Redesigning a minibinder for a MarR family regulator

The target is a MarR family DNA-binding transcriptional regulator from Alphaproteobacteria, or possibly one domain of it.

Target sequence: MRPFGLTNGQLSLMMALNRSEPPAIGRLAPFLGMDPSTLTAAVKPLSRRGLLVVEPDPDDGRSRLLRITPEGVSLLREAAEAWREAHAELDSALPAGLPAELRDGLALLADLP

Starting binder sequence: SDEDEEEEIDLMKEIAEALADVARKYPNPEDLIRGVLEVLRKHKEKIKKFPNLPFYLMNKGEGPLGIILQYYLTPLFLEKVAKQ

Backbone model:
Amino acid sequence: MRPFGLTNGQLSLMMALNRSEPPAIGRLAPFLGMDPSTLTAAVKPLSRRGLLVVEPDPDDGRSRLLRITPEGVSLLREAAEAWREAHAELDSALPAGLPAELRDGLALLADLP
Amino acid sequence: SDEDEEEEIDLMKEIAEALADVARKYPNPEDLIRGVLEVLRKHKEKIKKFPNLPFYLMNKGEGPLGIILQYYLTPLFLEKVAKQ
């Protein structure tokens, strides 16, 4: 997602934050397969761009919550359009029918709560 | 709870290693893709319980496996955002 100034790790982070309950930043890294320093490095530029915010946890003063902003969600929507074009090129490199089979099988992961 | 979180992390590691084993065994894209799908189907009911798995896999995947996960899994989530 270079056209939007996002690494793949930053993109996956933003998608993971598209949820109703903001996670604590200190607990998030292992769920994303990141060490804590990698997560911190991904968060900084996204926060500076206003795509996410770091907030105090009202229930635990040592903890920070991580929340995607409306601007972050809007960028994800723009990315969806760009991704459709890139996707078509990859499909042409695979045998006919295989991309559809792959998408159907992976849909299991996309329907998680 | 901390125990539920550890269980989720342990399952995600198990699935990621199973996928890495498939990627080592099948360098051919068609065989790799079918092996990936078989691992996911085998774990179908456990997968439903762990919402962080897709993002874990997108970050842990390497080589051809990583390409498949990034290019085919990412747009499924982006489309969910676009429909909100």

All structures and binding outcomes here are computer predictions, not measurements.

1. The baseline, meaning the best design so far, is at first the starting binder. I33F replaces an isoleucine in its second helix that rests against the target's L94, L98 and L102. Predicted affinity is lower. Phenylalanine keeps L98 and L102 but loses L94, which suggests that a flat ring fits this leucine cluster less well than the branched isoleucine.

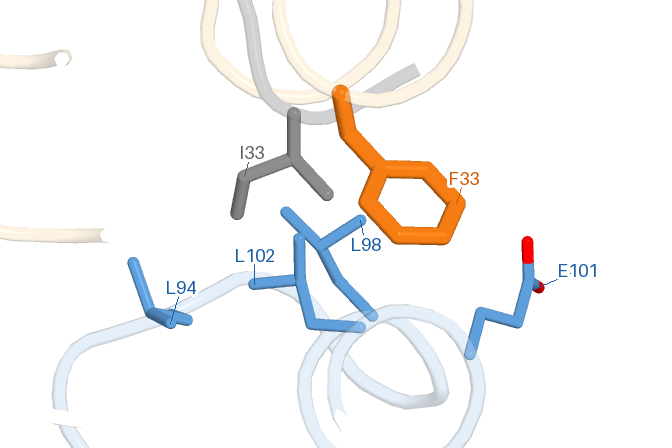
I33F beside the target's L94, L98 and L102, with the old side chain in gray, the new one in orange and target residues in blue. Dashes in these pictures mark polar contacts in a single prediction; only those that persist from model to model count as bonds in the text.

2. Y72V changes a tyrosine in the binder's fourth helix that lies among the target's H87, L90, L94, P99, L102 and R103 and hydrogen-bonds to D91. The result is a large predicted loss, and the binder can no longer be placed reliably. Valine is probably too short to fill this pocket, and it has no hydroxyl to offer D91.

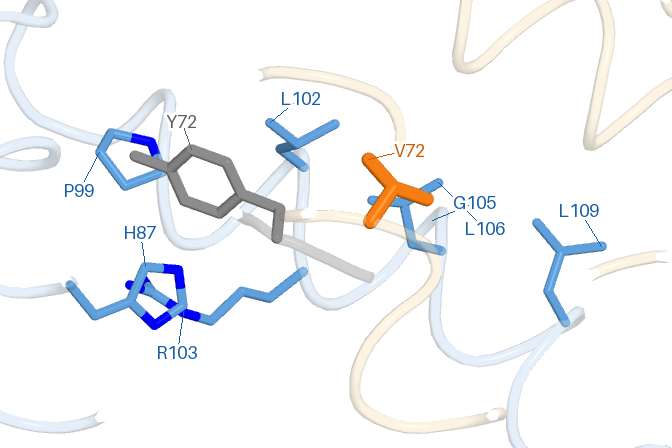
Y72V laid onto the earlier design's pose, near the target's H87, P99, L102 and R103.

3. F55Y adds a hydroxyl to a ring in the binder's third helix that sits against the target's M15 and A16. This design comes out behind in the prediction. Tyrosine keeps both neighbors, but the binder's fourth helix loses contacts with the target's H87, W83 and R77. The polar tip may be awkward on this greasy patch, nudging the binder out of place.

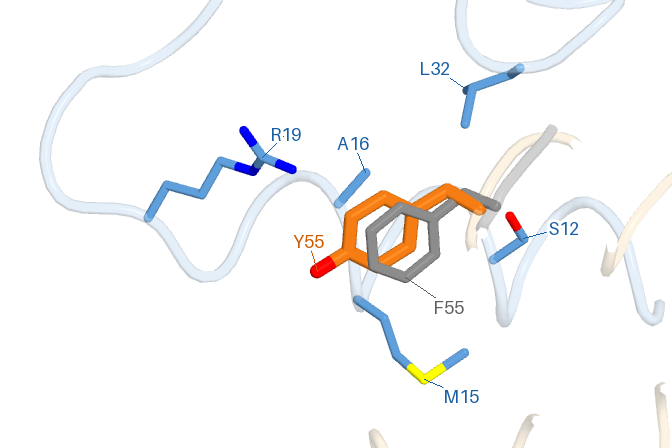
F55Y next to the target's S12, M15, A16 and R19.

4. L76M replaces a leucine in the binder's fourth helix that touches the target's L106 and A110. It brings a predicted gain and joins the baseline. Methionine holds both contacts and also reaches R103, while the binder's F77 picks up the target's M15. A longer, flexible side chain likely settles more easily along this target helix.

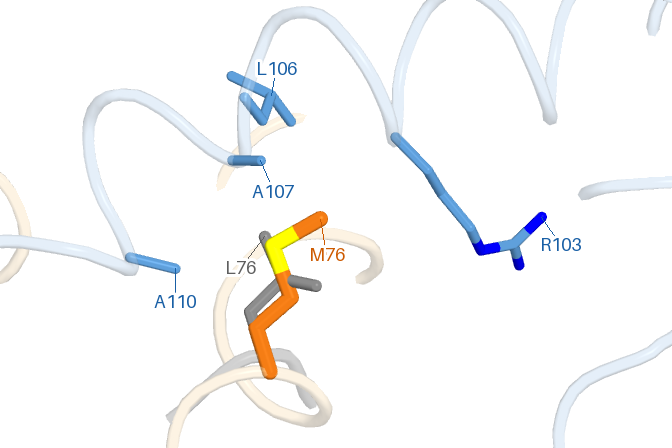
L76M alongside the target's R103, L106, A107 and A110.

5. L53I alters a leucine in the binder's third helix that leans on the target's L109. Predicted affinity falls. Isoleucine only grazes L109, and the hydrogen bond from the binder's N59 to the target's S12 disappears. Branching closer to the backbone probably leaves the side chain less able to reach its partner.

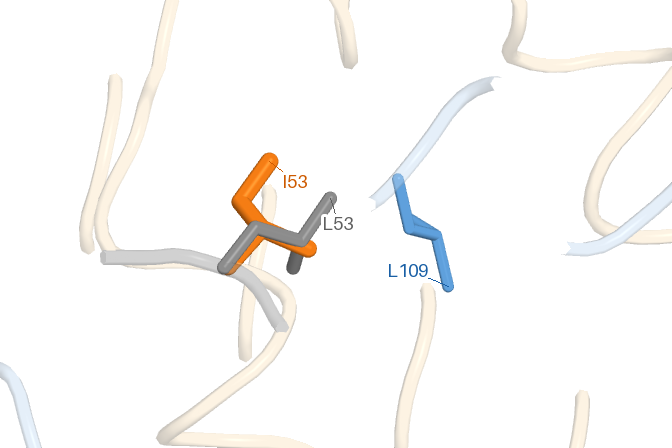
L53I with the target's L109.

6. I68M and L78S come together in the binder's fourth helix. I68 touches the target's L102, while L78 nestles among the target's M15, L76, A79, A80 and W83. The pair gives a predicted loss. Methionine still meets L102, but serine retains only A80. An underfilled hydrophobic pocket is a plausible cause, though neither replacement is tried alone.

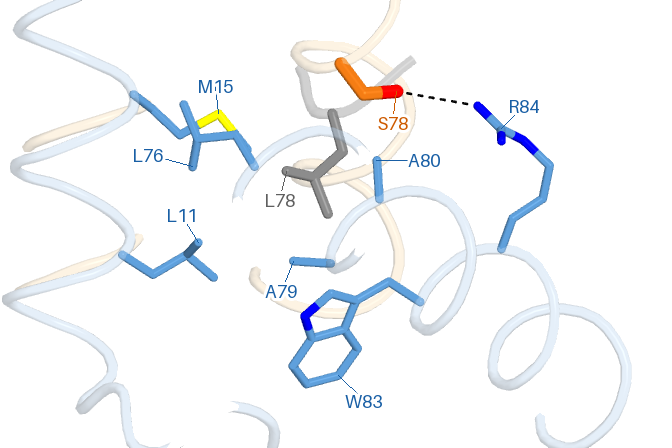
L78S among the target's M15, L76, A79, A80 and W83.

7. Y56F removes a hydroxyl from a third-helix ring beside the target's L32 and G33, and M76W replaces the methionine lying along the target's R103, L106 and A110. The design comes out far behind in the prediction, with no dependable binding position. Tryptophan may be too bulky for a site that takes leucine or methionine, but Y56F could share the blame.

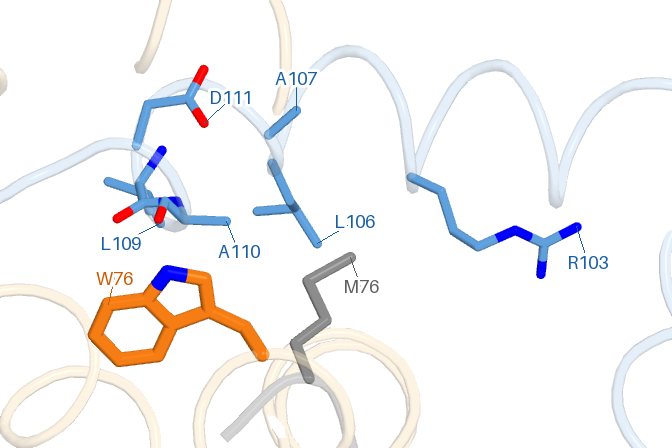
M76W near the target's R103, L106, A107 and A110.

8. E8F replaces a glutamate in the binder's first helix that brushes the target's F31. Predicted affinity drops. The new ring also meets F31, but the binder's I9 loses P30 and F31, and its E5 loses a salt bridge to the target's R27. The ring seems to displace useful contacts around it.

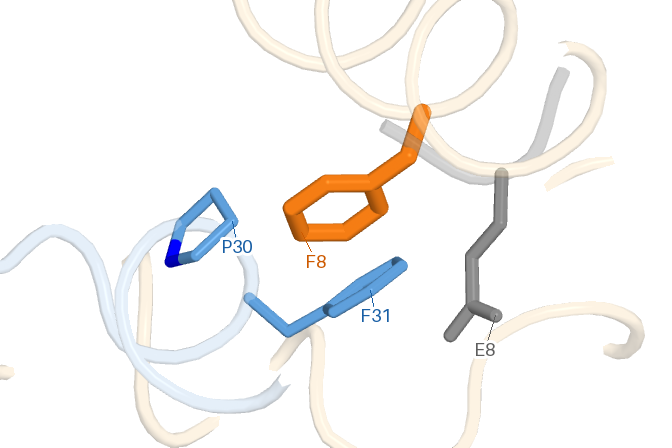
E8F beside the target's P30 and F31.

9. I9W changes the next residue of that helix, an isoleucine tucked against the target's P30 and F31. The predicted loss is large, and the model finds no convincing way to seat the binder. With no contacts to inspect, crowding by the much bigger tryptophan is only a reasonable guess.

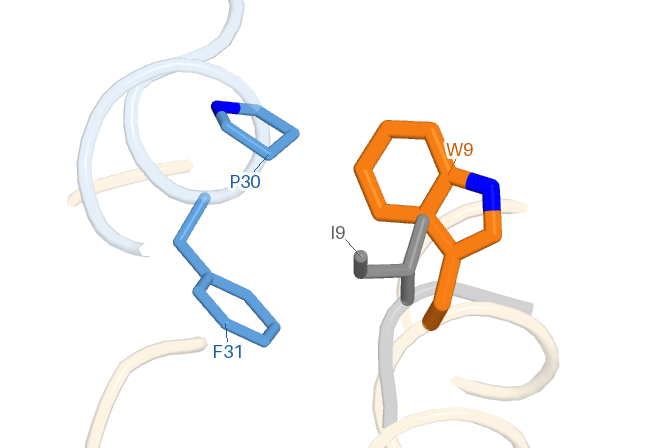
I9W with the target's P30 and F31.

10. E8D shortens the glutamate next to the target's F31, and P54W replaces a third-helix proline that touches the target's L109 and L112. Predicted affinity is far lower, and the arrangement of the complex becomes uncertain. Putting tryptophan where a compact, rigid proline sat is the more drastic change and the likelier cause, but the two effects cannot be separated.

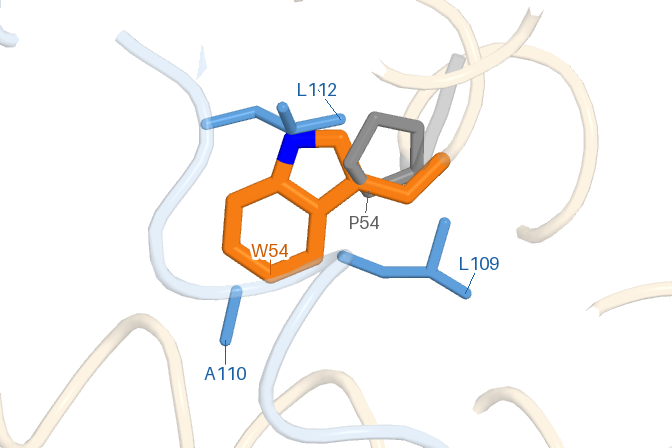
P54W near the target's L109, A110 and L112.

11. R34V replaces a second-helix arginine that forms a salt bridge with the target's E101, while F55Y returns at the ring against the target's M15 and A16. Together they produce a large predicted loss. Valine makes no lasting contact with the target; tyrosine keeps its neighbors and adds a backbone hydrogen bond to S12. F55Y alone cost less on the earlier baseline, so losing the salt bridge probably adds to the damage.

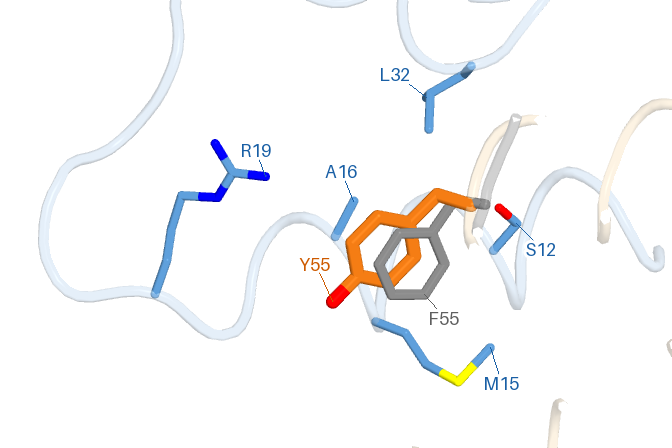
F55Y, from the paired design, beside the target's S12, M15 and A16.

12. E79R and V81I both sit late in the binder's fourth helix. E79 forms a salt bridge with the target's R84, and V81 touches the target's N18 and L76, with a backbone hydrogen bond to R77. This design comes out ahead in the prediction, and both replacements enter the baseline. Arginine finds no steady partner, while isoleucine keeps N18 and L76 and extends to M15. The extra hydrophobic contact could explain the gain, although neither replacement can be credited separately.

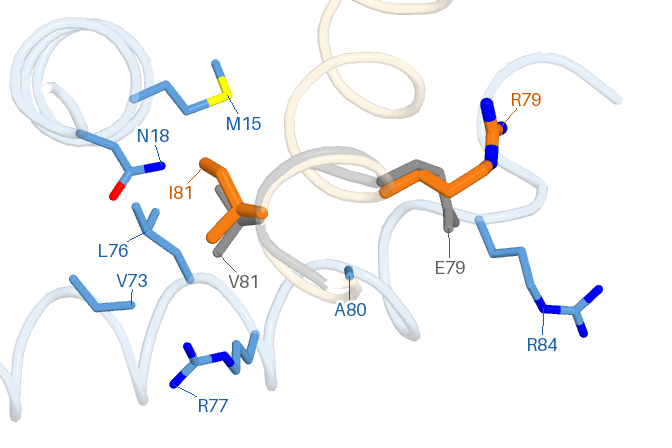
V81I and E79R near the target's M15, N18, L76, R77 and R84.

13. I33L revisits the binder's isoleucine against the target's L94, L98 and L102. The prediction shows a loss. Like phenylalanine, leucine keeps L98 and L102 but lets go of L94. Since leucine and isoleucine are the same size, the shape of the side chain appears to matter here.

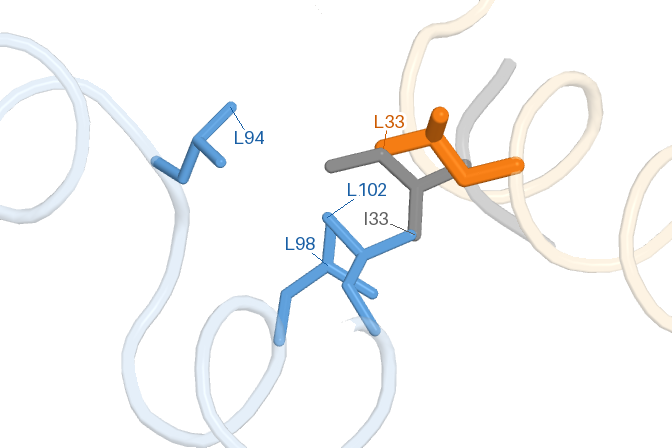
I33L facing the target's L94, L98 and L102.

14. L78I changes the binder's leucine in the pocket formed by the target's M15, L76, A79, A80 and W83. Predicted affinity is much lower. Isoleucine loses A79 but keeps the rest, and the binder's Y72 slips from the target's H87 and L106. Branching near the backbone may disturb how the helix sits. The contacts do not explain the size of the drop, especially as the design with serine here suffered less.

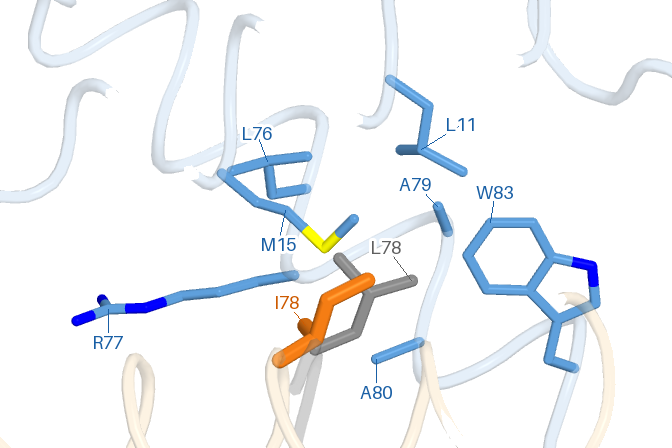
L78I surrounded by the target's M15, L76, A79, A80 and W83.

15. F50L replaces a phenylalanine, in the loop before the binder's third helix, that only skims the target's L112. Predicted affinity is higher, so the leucine stays in the baseline. It is just as marginal a contact, but elsewhere the binder's E30 gains the target's P95, Y72 sits closer against D91, and M76 trades R103 for A107. Any benefit is probably indirect, perhaps through the binder's own packing.

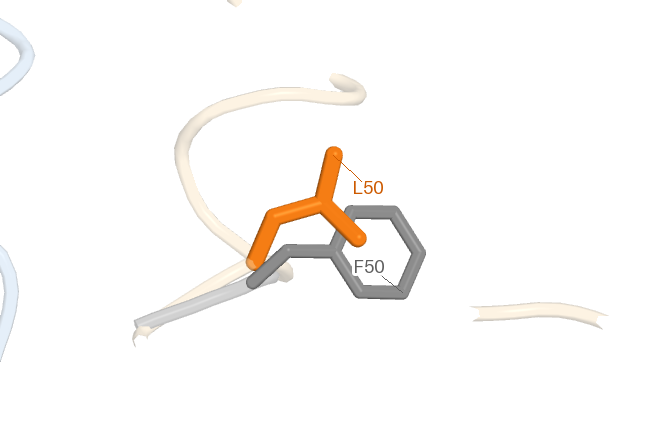
F50L, with no target residue close enough to be drawn.

16. Y72D replaces the binder's tyrosine that now touches the target's H87, L90, L102, R103 and L106 and hydrogen-bonds to both the side chain and backbone of D91. The design falls far behind in the prediction. Aspartate hydrogen-bonds to H87 and still meets L102 and L106, but it brings a negative charge close to D91. As with valine, the missing ring and D91 bonding likely matter, here compounded by repulsion.

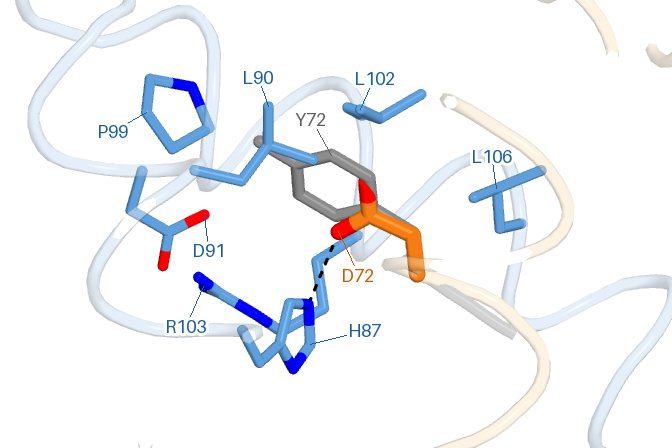
Y72D among the target's H87, L90, D91, L102 and L106.

17. E5D shortens a first-helix glutamate that forms a salt bridge with the target's R27 and touches F31. Predicted affinity is about the same, and the baseline keeps glutamate. Aspartate preserves both interactions, suggesting that either acidic side chain can serve here.

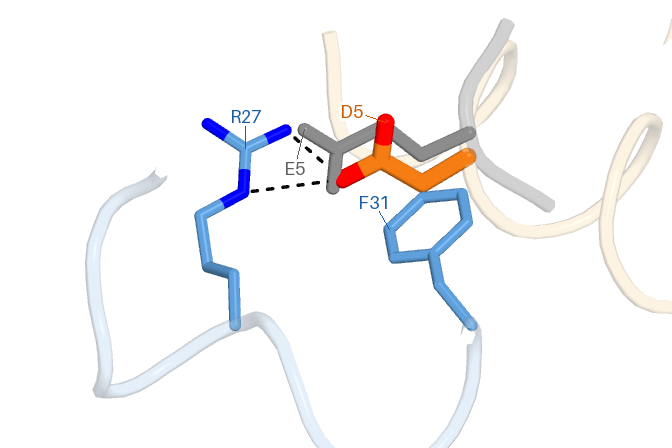
E5D with the target's R27 and F31.

18. I47A trims an isoleucine in the binder's second helix that rests on the target's L108 and L112. The prediction hardly moves, so the baseline stands. Alanine is only in faint contact with L108, L109 and L112, while the binder's neighboring K48 picks up L108. Either that compensates, or the isoleucine contributes little to begin with.

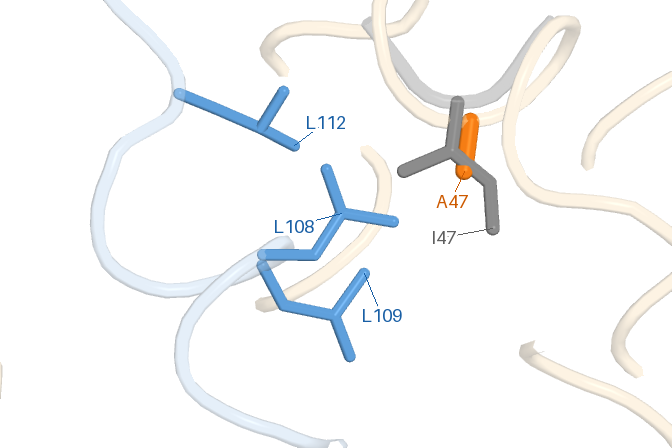
I47A near the target's L108, L109 and L112.

19. F55M replaces the binder's ring against the target's M15 and A16. The design comes out level in the prediction and is not carried forward. Methionine keeps both contacts and adds S12 and L32, though some contacts elsewhere fade. Taken with the tyrosine results, this suggests that the site accepts different nonpolar shapes more readily than a polar tip.

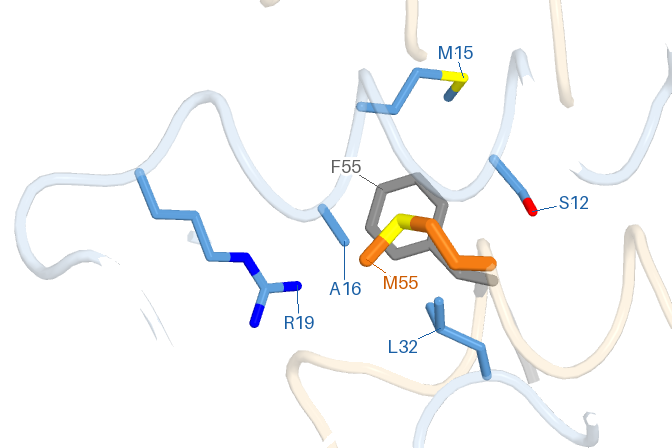
F55M beside the target's S12, M15, A16 and L32.

The best overall is design 15, which carries F50L, L76M, E79R and V81I. Its predicted affinity is far higher than the starting binder's, and its interface is modelled with confidence.

Final binder sequence: SDEDEEEEIDLMKEIAEALADVARKYPNPEDLIRGVLEVLRKHKEKIKKLPNLPFYLMNKGEGPLGIILQYYLTPMFLRKIAKQ

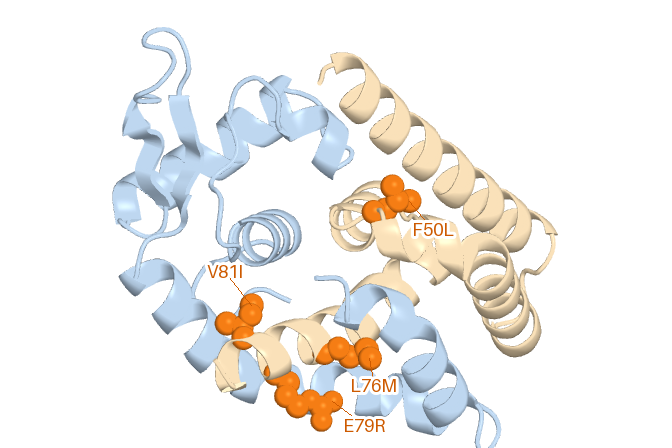
The whole final complex, with the target in pale blue, the binder in pale orange and the side chains that differ from the start as orange spheres.

The predictions favor a largely hydrophobic interface anchored by the binder's fourth helix. They favor tyrosine at position 72, filling the pocket around the target's L90, L102 and L106 while hydrogen-bonding to D91, and leucine at 78, beside the target's M15 and W83. Methionine is preferred to leucine at binder position 76. Isoleucine at 81 with arginine at 79 does well as a pair, and leucine is favored in the loop at 50.

Elsewhere on the binder, the predictions favor isoleucine at 33 for the target's leucine cluster, leucine at 53 for the target's L109, and nonpolar phenylalanine or methionine at 55. Position 5 can meet the target's R27 with either acid, and position 47 tolerates alanine. R34, with its salt bridge to the target's E101, is probably worth keeping.

The changes to avoid, by these predictions, are small or acidic residues at binder position 72, tyrosine at 55, and large aromatics at 8, 9 and 33. Tryptophan at 54 or 76 is also suspect, though each is seen only alongside another replacement. Even exchanging leucine and isoleucine brings predicted losses at 33, 53 and 78, so this target appears to need the right shape as well as a hydrophobic surface.